# A nanobody against an alphaproteobacterial polyketide cyclase

A tryptophan in one of the helices of the target, a polyketide cyclase from Alphaproteobacteria, marked the site. It lay among aromatic and aliphatic residues, near several acidic loops. The binding effects described here came from predictions on modelled structures, and neither structures nor outcomes were measured.

Target sequence: MTIKLPKAIEAYFEADRTGSPDAIAATFTENGAVKDKGKTHKGREAIHAWMADEAQQYSYTVEPFLITTENGKTQVTAHAAGDFPGSPIDLRFFFVLASDKVADWRSPYDTVS

Starting nanobody (VHH): QVQLVESGGGLVQAGGSLRLSCAASGSISSFNIMGWYRQAPGKQRELVATINTLGGANYADSVKGRFTISRDNAKNTVYLQMNSLKPEDTAVYYCRHIQLRPGKMGDYWGQGTQVTVSS

Structure prediction before any mutation:
Amino acid sequence: MTIKLPKAIEAYFEADRTGSPDAIAATFTENGAVKDKGKTHKGREAIHAWMADEAQQYSYTVEPFLITTENGKTQVTAHAAGDFPGSPIDLRFFFVLASDKVADWRSPYDTVS
Amino acid sequence: QVQLVESGGGLVQAGGSLRLSCAASGSISSFNIMGWYRQAPGKQRELVATINTLGGANYADSVKGRFTISRDNAKNTVYLQMNSLKPEDTAVYYCRHIQLRPGKMGDYWGQGTQVTVSS
């Protein structure tokens, strides 16, 4: 049973499955931001560069199964599986949405189920 | 890209202790899993311990109760405290760092550090 996701988040996870920096950046608003390891990557060009900096050595899958919204922030919990120790794990994604785009994305927390 | 620098290996008598360190540098993501593997001569590389960003740790059965993995997220450093060492713990110990970004997974290894436990 597939959970219902906002259009912006649906587009984000579709882009996530491709691993394309261009596809990911396009799911954000023009001034959208990624916050990762205390750093903020603002704007599509910065988000693209952040994505492109990682050498892809292994793939993994992400399957959303829970969504909650609290205080204007949307949290999606997803089952992440791949060739890594402790797989599978649950990841908690944090979004702020603007219309059909992602305005703010924060690095997921590791959630052990 | 991530680079790993291991330290703390050496020669120690059985029953002794060592503390290994592995510092990660470069483009580190918040969501990562660090761990220690070891390989003794003529054997396959085996998992020793892992720790995620939130501090959740897992251990191989052979080291439970003797080894402790920990991390300092501000320094991007993982530690392996090895107590009650046995000759069978003799191996090259490798640090591993795995990190996830949307659609991408980075998987990095250190160069290894020798641990030798004499009887």

Numbering ran sequentially along each chain rather than following an antibody scheme. Every mutation was in the binder, and each variant was compared with its parent, the best design up to that point.

## Around the target's F84 and P85

I98D, in CDR3, was strongly disfavored by the calculation. The isoleucine had rested against the target's F84 and P85, whereas the aspartate variant could not be placed reliably. A charge beside these nonpolar rings probably lost its water without gaining a partner.

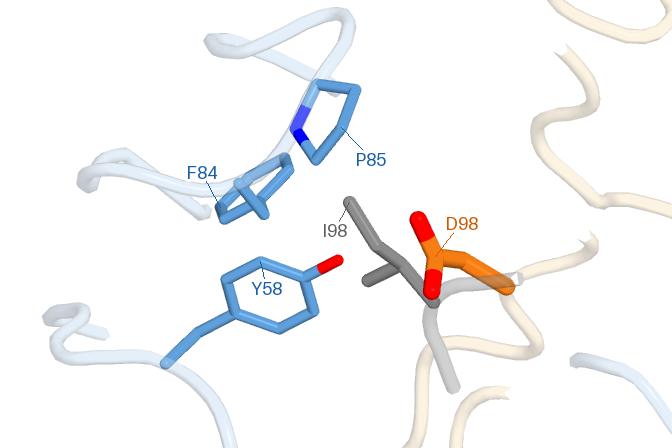
Mutation I98D near target Y58, F84 and P85, with the old side chain in gray, the new one in orange and target residues in blue. Here and below, any dashes link polar atoms that lie close in one sampled model; the discussion ignores those that don't recur across predictions.

The calculation disfavored T50I/R96F/I98V. All three new side chains met the target's P85, but V98 traded target F84 for Y58, and the binder's Q1 and S27 lost their hydrogen bonds to target D53. More hydrophobic surface around P85 apparently did not compensate.

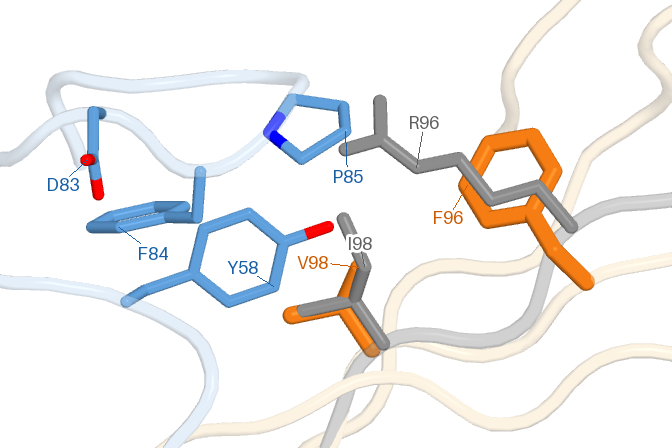
I98V and R96F beside target Y58, D83, F84 and P85.

N52R/K104V/M105Y was favored and became the parent. In CDR2, R52 formed a salt bridge with target D110, where asparagine had made no lasting contact. In CDR3, V104 gave up the lysine's interactions with target M51 and E54 to lie against Q57 and Y58. Y105 kept the methionine's contacts with target Y58, Y60 and F84, adding S59 and a hydrogen bond to the D83 backbone. Charge pairing and aromatic packing were both plausible contributors, but neither was isolated.

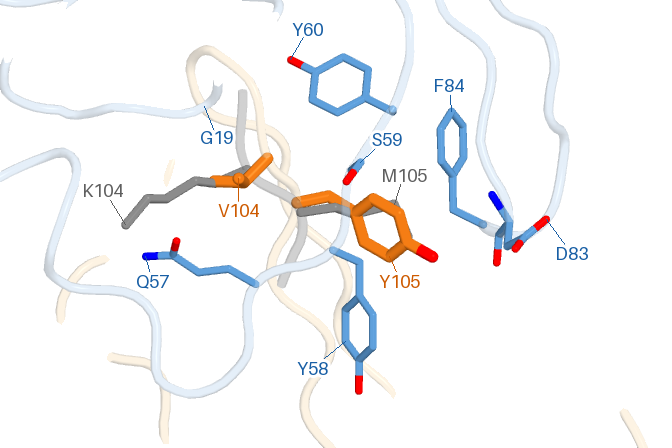
M105Y and K104V among target Q57, Y58, S59, Y60, D83 and F84.

## The CDR3 tip and the W50 pocket

R101L/G103I/Y108N was heavily disfavored, and no dependable complex emerged. The parent's R101 had paired with target E54 and hydrogen-bonded to the backbone of W50 and D53, which a leucine side chain could not do. Binder G103 had bonded through its backbone to target D16, and Y108 to E54 and A55. Any of the mutations could have been responsible.

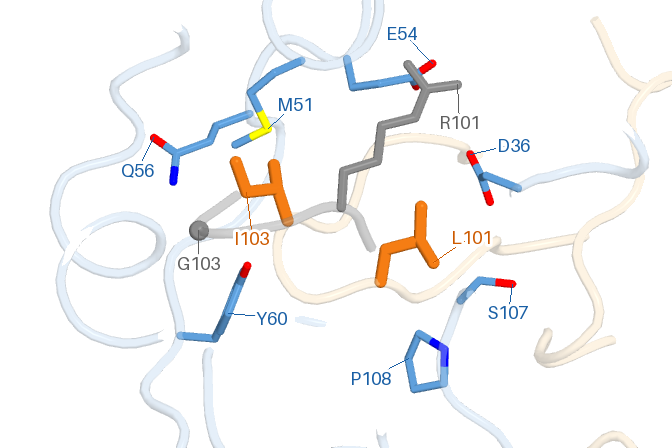
R101L and G103I with target D36, M51, E54, Q56 and Y60.

The calculation also strongly disfavored R101N/P102I/G103Y, leaving its binding mode uncertain. Binder P102 had sat in a pocket formed by target I24, W50, M51 and W105. Replacing both proline and glycine may have upset the turn that presented it, while the arginine's charge was lost too.

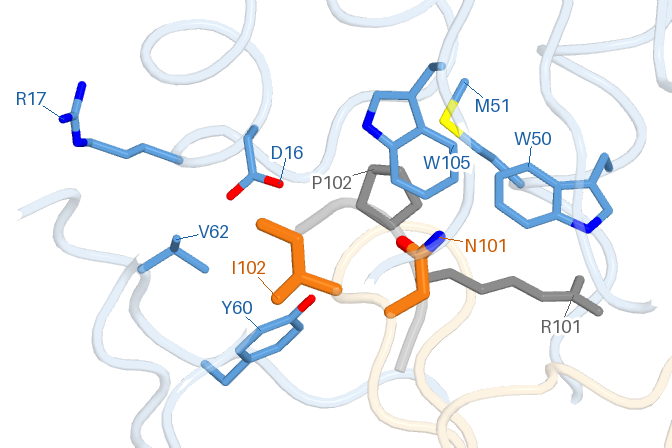
P102I and R101N, laid onto the parent's pose, near target D16, W50, M51, Y60 and W105.

P102T alone was disfavored. Threonine kept the pocket contacts and also reached target Y12, so missing contacts did not explain the result. Proline may have suited the position by stiffening the loop without bringing a hydroxyl into nonpolar surroundings.

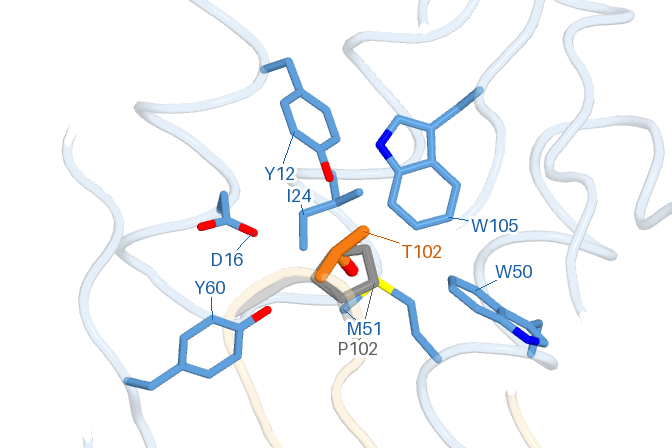
P102T among target Y12, I24, W50, M51 and W105.

## The flanks at CDR1 and CDR2

F31L/I98L/D107S was disfavored by a wide margin. In CDR1, L31 retained target L91 but exchanged I89 and D110 for Y109. L98 kept target P85 and lost F84, while S107 swapped contact with target Y58 for a backbone bond to Q56. Binder Q1 also let go of target D53 and A55. Looser hydrophobic packing was a possible cause.

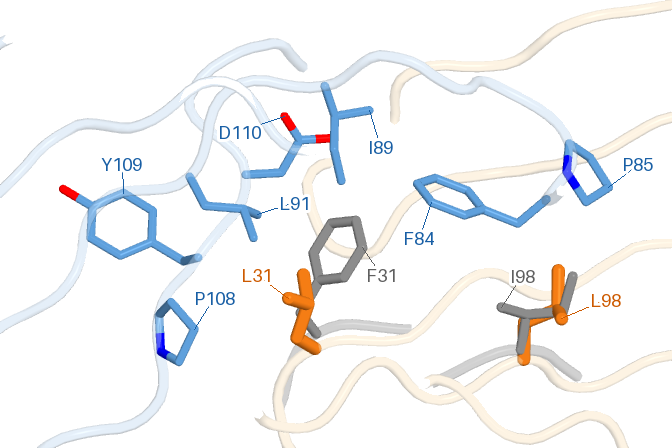
F31L and I98L near target F84, P85, I89, L91, Y109 and D110.

The calculation sharply disfavored S29F. This CDR1 serine had hydrogen-bonded to target D36; phenylalanine instead pressed against D36, W50, W105, S107 and P108. Elsewhere, binder P102 lost target I24, and binder Y105 lost its bond to D83. The ring probably covered a carboxylate without satisfying it and disturbed the seating of CDR3.

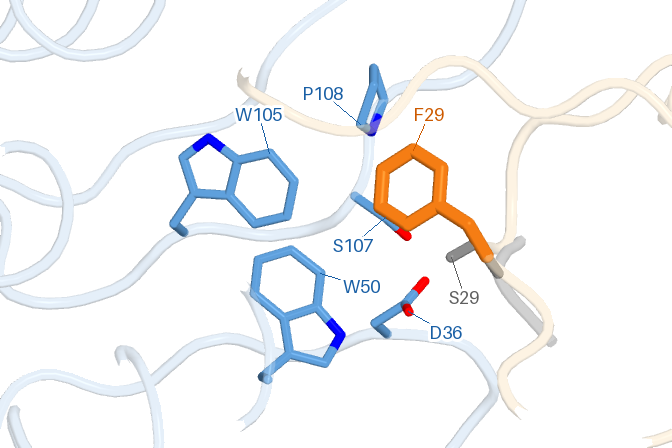
S29F against target D36, W50, W105, S107 and P108.

N58I, in CDR2, was favored and was carried forward. The asparagine had no persistent partner, and isoleucine only grazed target G86, so the contacts offered little explanation.

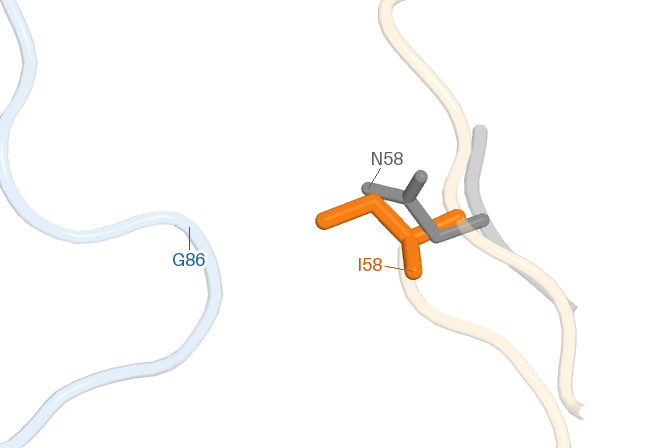
N58I next to target G86.

## The target's Q57–Y60 stretch and D110 loop

R101G/Y105S/Y108V was strongly disfavored by the calculation, and the binder shifted on the target. G101 only brushed target Q56 and Y60, with the arginine's salt bridge and hydrogen bonds gone. Neither S105 nor V108 held a stable contact. Shrinking these large side chains together probably removed much of the anchoring of CDR3.

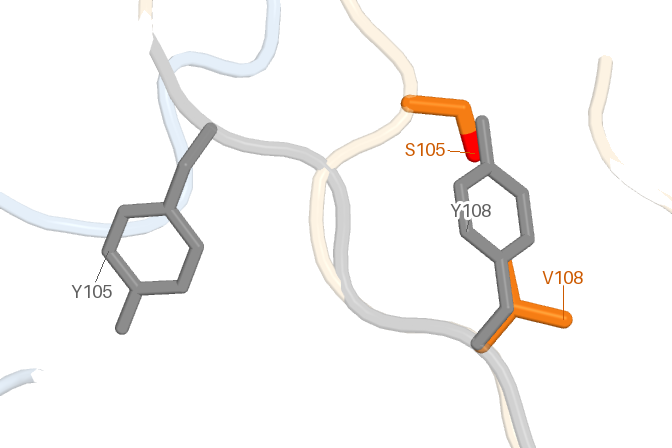
Y105S and Y108V, with the old binder laid onto the new pose and no target residue close enough to draw.

V104R was disfavored. Valine had leaned on target Q57; arginine hydrogen-bonded to Q57 and extended to P21 and the G19 backbone, while binder S30 lost its bond to target S107. The added contacts brought no predicted gain, for reasons that remained unclear.

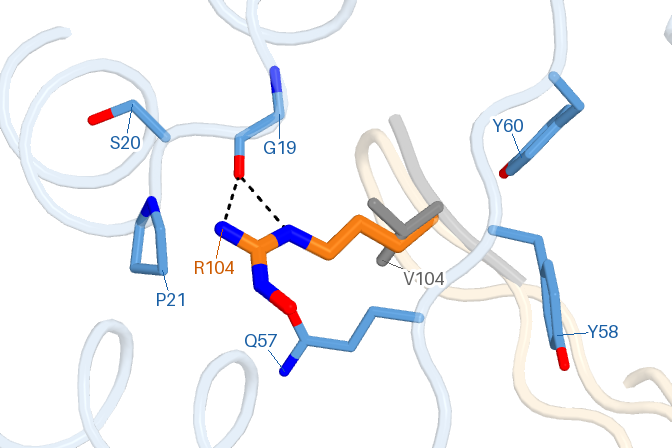
V104R near target G19, P21, Q57 and Y58.

For T50Q/R52Y/D107S, the calculation was strongly unfavorable and gave no trustworthy placement. In the parent, T50 had touched target P85, D107 had touched Y58, and R52 had lain along I89 and paired with D110. Tyrosine could not supply that charge, although its share of the loss was unknown.

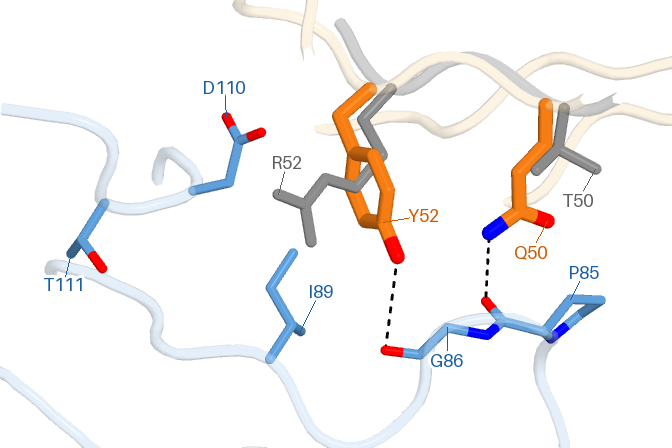
R52Y and T50Q near target P85, G86, I89 and D110.

S29G/Y105R/Y108V was markedly disfavored. G29 lacked the hydroxyl that had bonded to target D36, and V108 lost the tyrosine's hold on target E54 and A55. R105 gained a salt bridge to target D16 and stayed against Y58 and Y60, but gave up F84 and the backbone bonds to Y58 and D83. The new ion pair seemingly could not offset these losses.

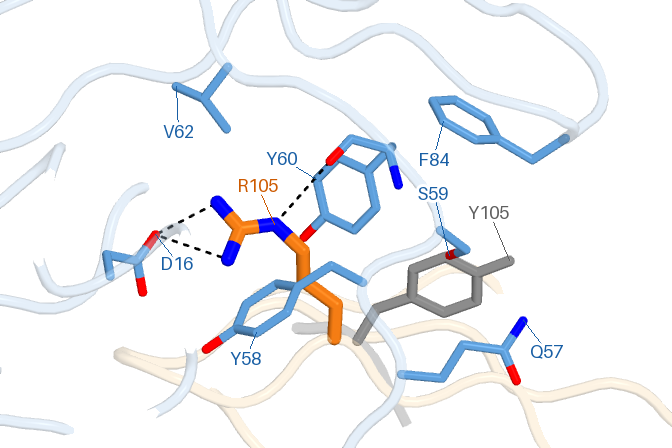
Y105R with target D16, Y58, Y60 and F84.

## Along the length of CDR3

The calculation heavily disfavored R52L/P102L/G106F. L52 still touched target D110 but could not form the salt bridge. L102 met the same pocket residues as proline, without its backbone constraint. F106 reached target D53, A55 and Q57, where glycine had made only glancing contacts, and binder Q1 and S27 lost bonds to D53. As with P102T, occupying the pocket did not appear sufficient.

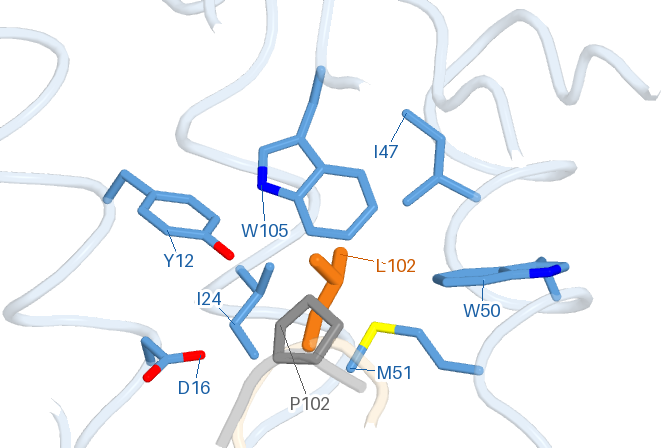
P102L among target Y12, I24, W50, M51 and W105.

R101N/G103F/Y105L was strongly disfavored. Of the arginine's interactions, N101 kept only the backbone bond to target Y60. F103 lay against target Y12 and D16 in place of the glycine's hydrogen bond, and L105 retained target Y58 and F84 but lost S59, Y60 and D83. Binder P102 slipped from target I24 and M51, suggesting a displaced loop tip.

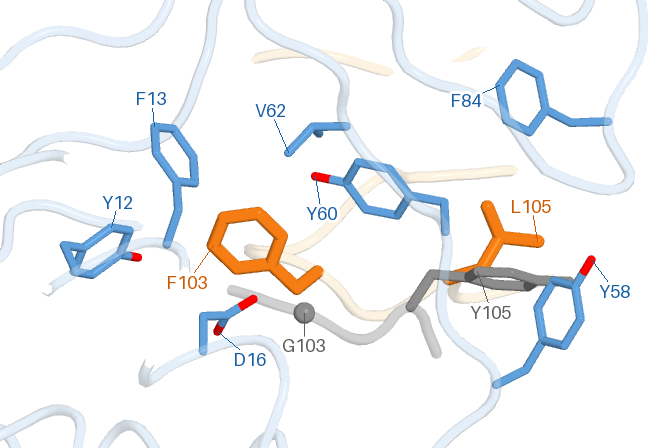
Y105L and G103F near target Y12, D16, Y58, Y60 and F84.

A57I/V104R/G106L was favored by the calculation and replaced the parent. I57, in CDR2, made no lasting target contact, just like the alanine. R104 now lay along target Q57, Y58 and S59 and bonded to the Q57 backbone, while L106 covered D53 and Q57. Binder I28, S30 and I58 gained contacts with target K37, Y109 and P85, respectively, though Q1 and S27 lost bonds to D53. Since V104R alone had been disfavored, its effect probably depended on the accompanying mutations, or they outweighed it.

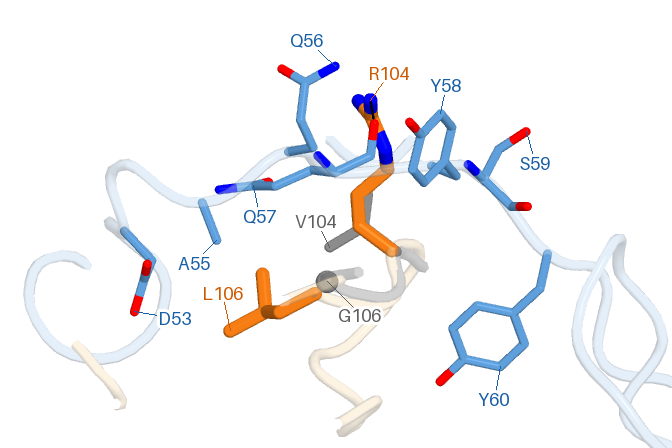
V104R and G106L beside target D53, Q57, Y58 and S59.

## What the target wanted from a binder

The best design carried N52R/A57I/N58I/K104R/M105Y/G106L. The calculation strongly favored it over the starting nanobody, and its predicted interface was confident.

Final sequence: QVQLVESGGGLVQAGGSLRLSCAASGSISSFNIMGWYRQAPGKQRELVATIRTLGGIIYADSVKGRFTISRDNAKNTVYLQMNSLKPEDTAVYYCRHIQLRPGRYLDYWGQGTQVTVSS

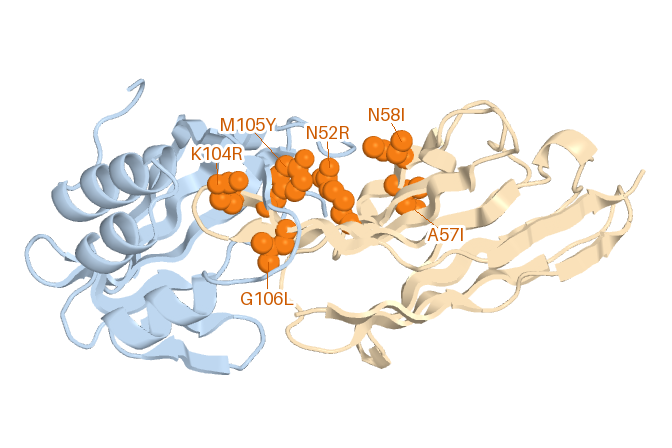
The whole final complex, with the target in pale blue, the binder in pale orange and side chains that differ from the start as orange spheres.

The predictions favored a CDR3 tip with proline at 102, seated among target Y12, I24, W50, M51 and W105. Its neighbors in every favored design were R101, a long hydrogen-bond donor beside target W50, and G103, bonded through its backbone to D16. Tyrosine suited binder position 105, meeting target Y58, Y60 and F84 while bonding to D83, and binder Y108 offered a ring and a hydroxyl to the D53–A55 loop. Support for these flanking residues came only from combined mutations.

Around this core, the calculation favored a small hydrogen-bonding side chain at binder 29 facing target D36, and isoleucine at 58 and 98 near P85. The best design also kept an aromatic ring at 31 against target I89 and L91, and a positive charge at 52 opposite D110. Arginine at 104 was favored only together with I57 and L106.

The changes to avoid, according to the predictions, were a negative charge at binder 98, a bulky ring at 29, replacement of P102, and combinations that removed R101, G103 or the tyrosines at 105 and 108. Extra contacts alone were a poor guide to predicted binding.